# Mutating a nanobody against a pRiA4b Orf3-like protein

The target was the plasmid pRiA4b Orf3-like domain-containing protein from Rhodospirillales.

Target sequence: MNTPASKPKPTLRLRVTMSGVRGMSRDIEIPASHSLAGLAKAIIGSMGWYFDHAYGFYDALGYHIHDSTVRYELFADMGDDGFMDDGPPAKSVKRAKVGQVFTAPGDKWQFLFDYGDDHRFFVEALGFEEVEIGVKYPRVLARKGKAPPQYPPEDDEDYDEED

Starting nanobody, numbered sequentially along the chain: QVQLVESGGGLAKPGGSLRLSCVATGTISNVISMGWYRQAPGKDRELVAEIYSRGITLYADSVKGRFTISRDDAKNAVYLQMSDLKSEDTAVYYCNIRIRRGGGSSGRRYSYWGQGTRVTVSS

A model of the two together, with the target as the first chain:
């Protein structure tokens, strides 16, 4: 009697958009078992940027990230309770899995990269697929529009967030 | 409104040490971070080290264990102690400060850069 075959491991299709940047998106496929740190690297890589700053994922979608009830930050992996002094302690991005954070289509989180430049992205689960043998993950499924430069010239700061 | 003055660059031999200093002057409030970036000829600017106002530090993988960033809040200064220098560390090094003006997370972010200090490590 053969042991039942292992169930295929799920992947997520995630759509990434950037606050204040119209007509730009990236669709990323990543296994549910991959870390939020792995997702952060994939997002920034899809923009053609260097993965060189601290970052976090926030369940609040508004401008005020401190409204979040759950937050995952690189700072938690560096022996700190998080970027902000108050609220619940930040959770590890290296230990948290993408599938624990995005559990259903339509789940949407804010990704903040570089607390100095305050780059804000929205990450939305589009659906689930199965891991394919021989495919390298994470992968970019679709690219729409041009990402802004990470370090624009000194007199060209067109992407300031407005209230 | 903010000026950054770097110093401490120069020529070093492989395995040697240098200490970079940067002093920020002007209207300095609500500092998010200070840091050091570098740019070698023909390459993009890259983060070397960053220190946040609460003291958390980040380092590029290529410099971990060799470089140490530190900060003197009284002087609005940031330092980069570079040890075990390698030819790959040859670059112009730029100081950076990132500040928020206005309240909370709604405040507008500003980034200021120094003019750079050259570090040359001869192999």

All structures and binding outcomes here are predictions, with no experimental measurements behind them.

## I56K, R98K and S105P

In the starting nanobody, Ile56 in CDR2 lay against the target's Phe75, Met78 and Asp80. In CDR3, Arg98 formed salt bridges with target Asp114 and Asp117, and Ser105 hydrogen-bonded to target Tyr63 and His64. When the three mutations were introduced, the predicted complex was tighter, and this variant became the reference.

Lys56 kept target Phe75 and added contact with Phe83, a salt bridge to Asp80 and a hydrogen bond to the Gly82 backbone. Lys98 preserved the arginine's salt bridges, while Pro105 rested against the serine's former partners. Extra positive charge plausibly suited this acidic surface, but no mutation could be credited individually.

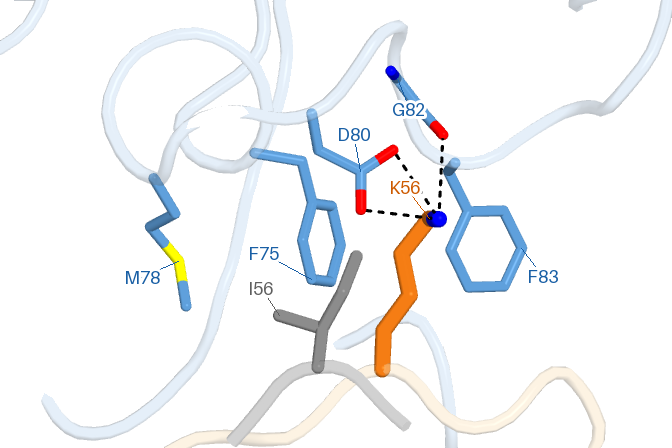
I56K beside target Phe75, Met78, Asp80, Gly82 and Phe83, with the old side chain gray, the new one orange and target residues blue. These views use one predicted model apiece and draw its polar contacts as dashes; the text counts only contacts that most of the models share.

## L58E

Leu58 in CDR2 sat against the target's His53 and Ala54. For the L58E variant, the interface was predicted to bind worse. No reliable pose emerged, though a carboxylate would probably be costly to bury where leucine had fitted.

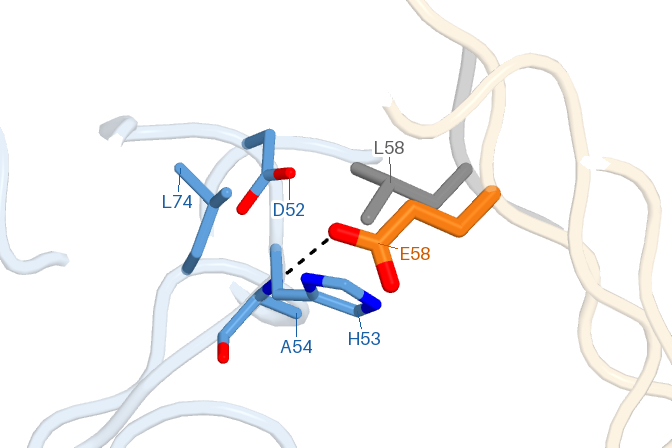
L58E with target Asp52, His53, Ala54 and Leu74.

## K56R

The nanobody's Lys56 touched target Phe75 and Phe83 while bonding to Asp80 and Gly82. For K56R, the model expected binding to fall sharply. It could not place the variant confidently. Since the charge was conserved, the broader guanidinium group may have fitted this site poorly.

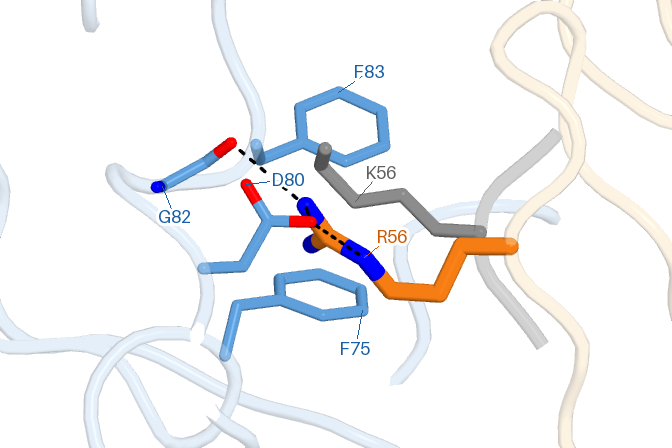
K56R with target Phe75, Asp80, Gly82 and Phe83.

## Y52A and L58M

In CDR2, Tyr52 nestled among the target's Phe75, Phe83 and Tyr115, and Leu58 met its His53 and Ala54. With both mutations introduced, the modelled complex was weaker. Its geometry was uncertain. Losing the aromatic ring was a plausible cause, although the methionine may have contributed.

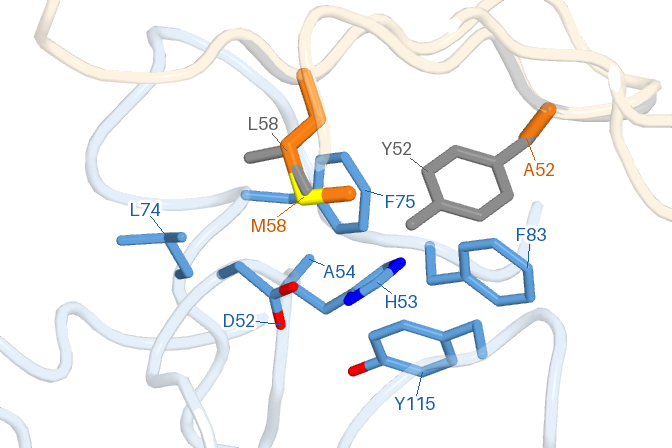
Y52A and L58M laid onto the reference pose, near target His53, Ala54, Phe75, Phe83 and Tyr115.

## K56S and Y110F

These mutations replaced Lys56, salt-bridged to target Asp80, and CDR3's Tyr110, which leaned on target Glu161. The variant's interface was predicted to bind less well.

Ser56 still touched target Phe75 but offered Asp80 only a hydrogen bond, and it no longer reached Gly82 or Phe83. Phe110 found no stable partner. Either loss could have accounted for the decline.

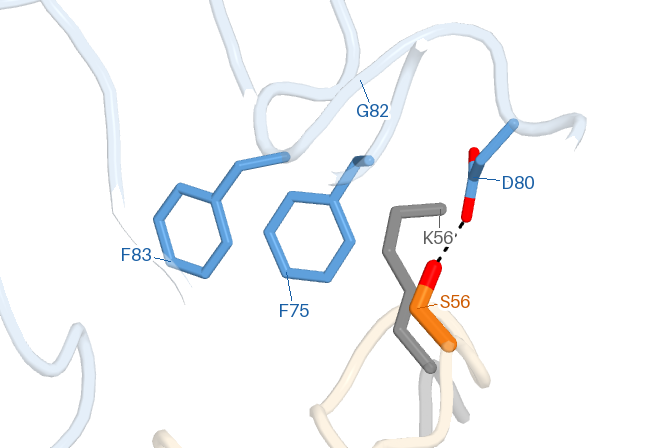
K56S with target Phe75, Asp80, Gly82 and Phe83.

## K56L and T57D

In CDR2, Lys56 engaged the target's loop around Asp80, while Thr57 only grazed target Phe75 and Met78. For this pair, the model expected a steep fall in binding. There was no dependable structure to inspect, but removing a positive charge and adding a negative one beside an acidic loop was likely unfavorable.

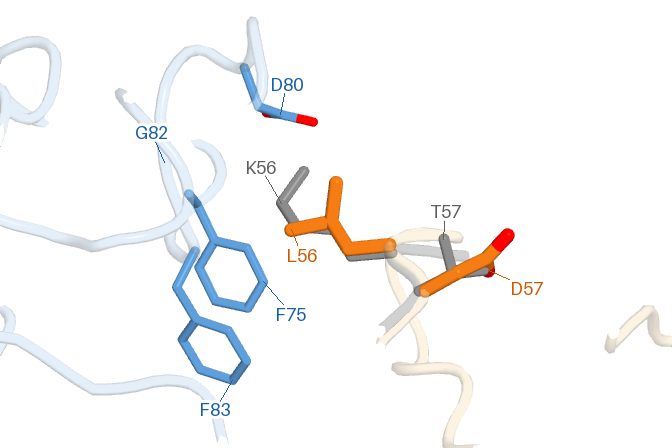
K56L and T57D with target Phe75, Asp80, Gly82 and Phe83.

## R54H

Arg54 in CDR2 hydrogen-bonded to the target's Phe83 backbone, touched Met84 and formed a salt bridge with Asp85. When R54H was introduced, the predicted complex was much tighter, making this the new reference.

His54 kept the backbone hydrogen bond and now lay against target Phe83, giving up Met84 and Asp85. A compact ring beside the phenylalanine may have been worth more than a salt bridge made by a long, flexible side chain.

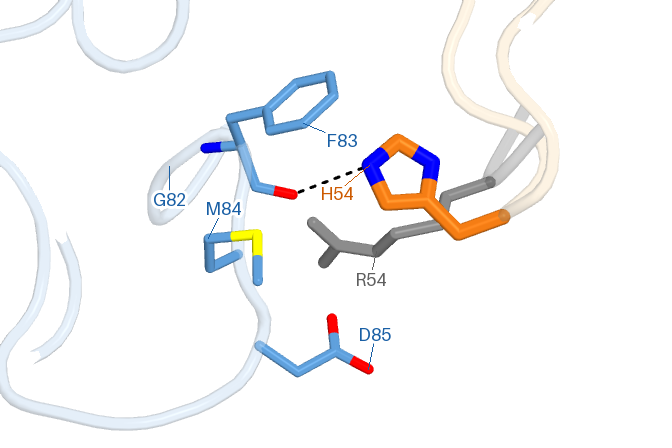
R54H with target Gly82, Phe83, Met84 and Asp85.

## S33N and T57L

Ser33 in CDR1 just brushed target Gly116, and Thr57 in CDR2 was equally marginal at target Phe75 and Met78. For this variant, the interface was predicted to bind better, and both mutations joined the reference.

The new side chains remained peripheral, but the pose shifted. Framework Arg45 gained contact with target Tyr50 and a salt bridge to Asp52. The nanobody's Glu50 escaped the like charge of target Asp114, while its Lys56 lost the bridge to target Asp80. The benefit therefore seemed indirect and could have come from either mutation.

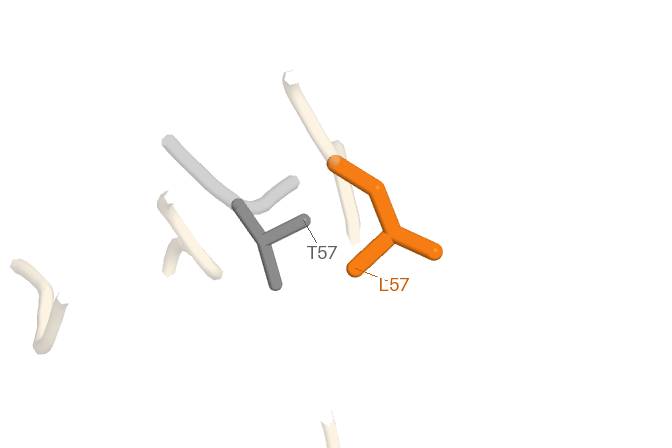
T57L, with no target residue close enough to be drawn.

## L58I and R101I

The nanobody's Leu58 now lay on target Phe75 and Met78, while Arg101 in CDR3 paired with target Glu154 and touched Glu162. For the two isoleucines, the model expected binding to drop substantially.

Ile58 retained only target Phe75, and Ile101 made no lasting contact. The backbone hydrogen bond between nanobody Tyr59 and target Met78 also disappeared. The lost charge pair and a poorer fit of the β-branched residue at 58 were both plausible causes.

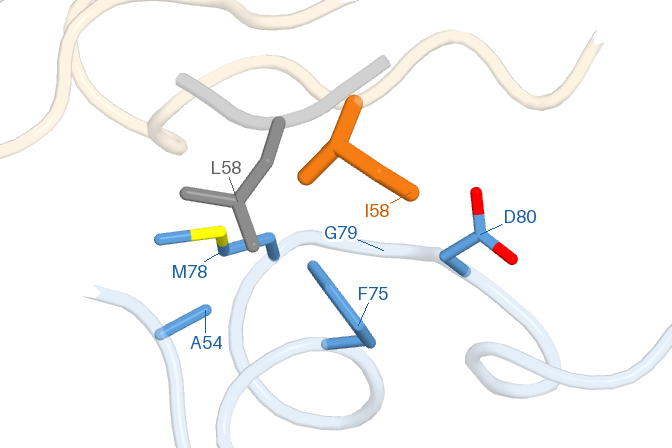
L58I with target Ala54, Phe75, Met78, Gly79 and Asp80.

## K98E

Lys98 in CDR3 bridged the target's Asp114 and Asp117. When its charge was reversed, the computed complex was far weaker. No convincing pose was found, but repulsion between the glutamate and those aspartates was the likeliest explanation.

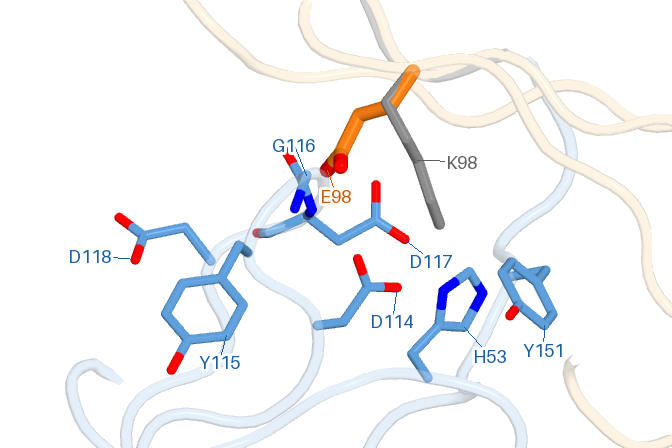
K98E laid onto the reference pose, near target Asp114, Gly116, Asp117 and Asp118.

## R109E

Arg109 in CDR3 formed a salt bridge with target Asp118 and hydrogen bonds to the backbone of Tyr115 and Gly116. For the R109E variant, the interface was predicted to bind much worse.

Glu109 touched target Gly116 but lost those bonds and brought negative charge close to Asp118. This acidic loop apparently called for a positively charged hydrogen-bond donor.

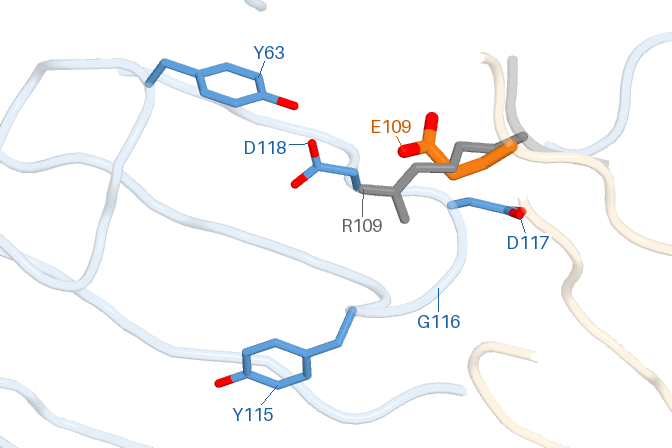
R109E with target Tyr63, Tyr115, Gly116, Asp117 and Asp118.

## Y52S

The nanobody's Tyr52 occupied the aromatic cluster of target Phe75, Phe83 and Tyr115. For Y52S, the model expected a large loss of binding.

Ser52 reached only target Phe83, and nanobody His54 and Lys56 lost their hydrogen bonds to the target backbone. The ring probably both filled the cluster and helped seat its CDR2 neighbors.

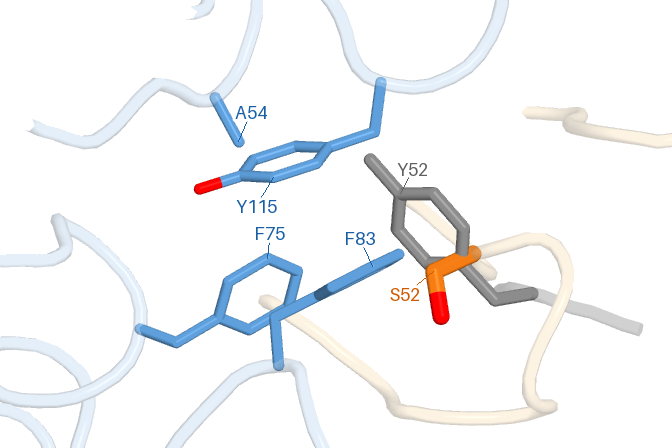
Y52S with target Ala54, Phe75, Phe83 and Tyr115.

## K98E, R101M and S111D

Within CDR3, Lys98 paired with target Asp114 and Asp117, Arg101 paired with target Glu154, and Ser111 touched target Tyr151. With all three replaced, the predicted complex was much weaker.

The variant could not be positioned reliably. K98E had been damaging alone, and the other mutations may have worsened the charge mismatch.

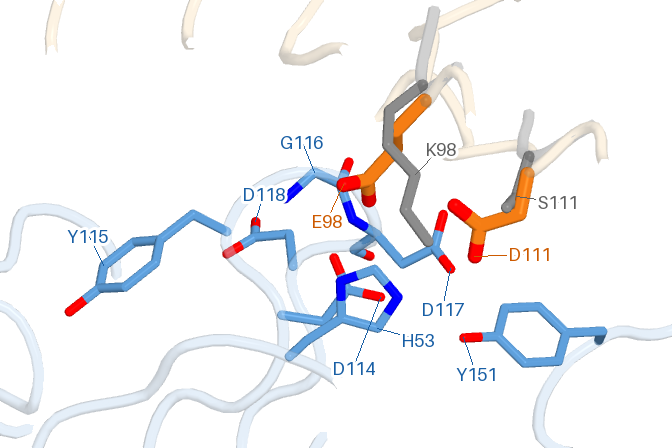
K98E and S111D laid onto the reference pose, near target Asp114, Asp117, Asp118 and Tyr151.

## S111N

The small Ser111 of CDR3 rested on target Tyr151. For the S111N variant, the modelled interface bound worse.

Asn111 kept that contact and added a hydrogen bond to target Asp117. Elsewhere, nanobody Lys56 regained its bridge to target Asp80, while nanobody Tyr59 and Pro105 lost backbone hydrogen bonds. These mixed changes did not clearly explain the result.

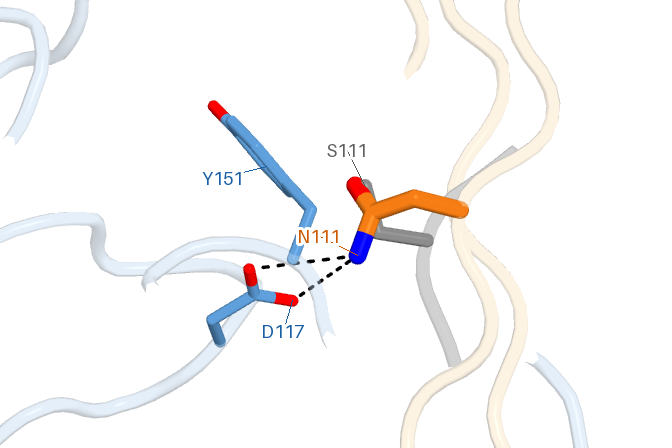
S111N with target Asp117 and Tyr151.

## I32L, Y110F and S111G

Ile32 in CDR1 contacted target Gly116. In CDR3, Tyr110 lay along target Glu154 and hydrogen-bonded to Glu162, and Ser111 met target Tyr151. For this combination, the model expected binding to fall steeply.

Leu32 scarcely reached the target, Gly111 lost steady contact, and Phe110, lacking the hydroxyl, moved to target Tyr159. Framework Tyr37 also lost its hydrogen bond to target His53. Several small losses may have added up.

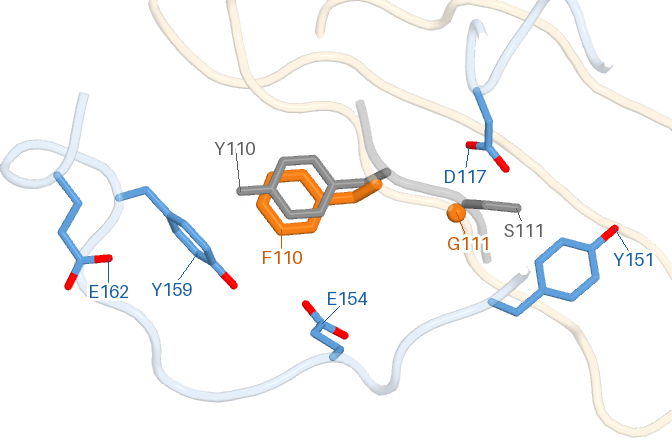
Y110F and S111G with target Asp117, Tyr151, Glu154, Tyr159 and Glu162.

## K98R and R108P

In CDR3, Lys98 held target Asp114 and Asp117, and Arg108 formed a salt bridge with target Asp158. When K98R and R108P were introduced, the computed complex was weaker.

Arg98 maintained the lysine's salt bridges, whereas Pro108 had no consistent partner. That suggested the lost charge or the proline's backbone constraint as the cause, although neither mutation was tested alone.

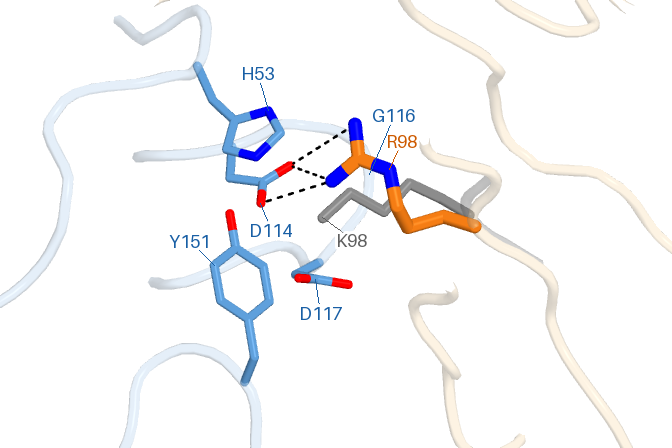
K98R with target His53, Asp114, Gly116, Asp117 and Tyr151.

## K56D, S111T and Y112K

By now, nanobody Lys56 paired with target Asp85 while still contacting Phe75 and Gly82. In CDR3, Ser111 touched target Tyr151, and Tyr112 hydrogen-bonded to target Glu154. This variant's interface was predicted to bind far worse.

Its pose remained unresolved. An aspartate facing target Asp80 and Asp85 was a likely liability, but the CDR3 mutations could have shared the blame.

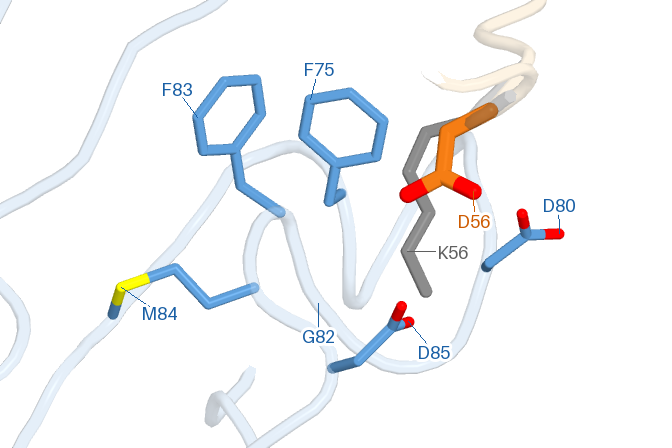
K56D laid onto the reference pose, near target Phe75, Asp80, Gly82, Phe83 and Asp85.

## Y52L, L57N and S111G

On the nanobody, Tyr52 sat in the target's aromatic cluster, Leu57 skimmed target Phe75, Gly79 and Asp80, and Ser111 contacted target Tyr151. For these mutations, the model expected binding to decline sharply.

No trustworthy pose resulted. Loss of the tyrosine ring was a reasonable suspect, given Y52S, but the leucine's effect was not isolated.

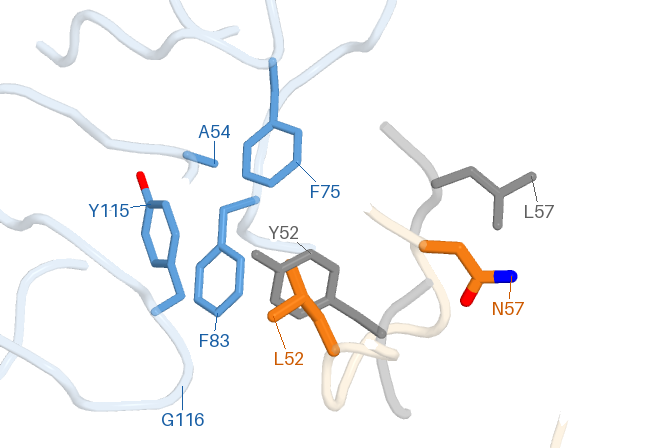
Y52L and L57N with target Ala54, Phe75, Phe83, Tyr115 and Gly116.

## S33N, R54H, I56K, T57L, R98K and S105P together

The best design carried these six mutations. It was predicted to bind far better than the starting nanobody, with a confidently modelled interface.

Final sequence: QVQLVESGGGLAKPGGSLRLSCVATGTISNVINMGWYRQAPGKDRELVAEIYSHGKLLYADSVKGRFTISRDDAKNAVYLQMSDLKSEDTAVYYCNIKIRRGGGPSGRRYSYWGQGTRVTVSS

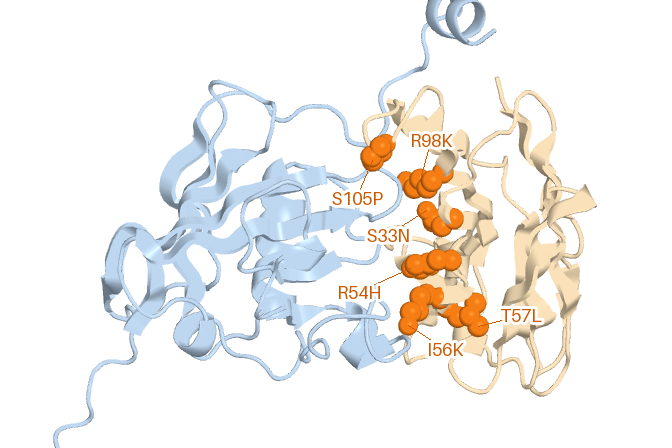
The whole final complex, with the target pale blue, the nanobody pale orange and side chains that differ from the start as orange spheres.

The predictions favored a binder that met this target's acidic surface with positive charge and its aromatic cluster with rings. In CDR2, that meant Tyr52 among target Phe75, Phe83 and Tyr115, histidine rather than arginine at 54, lysine at 56, and nonpolar Leu58 against target Phe75 and Met78.

In CDR3, the clearest preferences were for positive side chains at 98 and 109, facing target Asp114, Asp117 and Asp118, and for serine over asparagine at 111. The nanobody's Arg101, Arg108, Tyr110 and Tyr112 engaged the target's acidic C-terminal region, although they were only ever mutated alongside other residues.

The predictions argued against acidic residues at nanobody positions 58, 98 and 109, and against removing the ring at 52. Charge alone did not appear sufficient, since even arginine in place of Lys56 was strongly disfavored.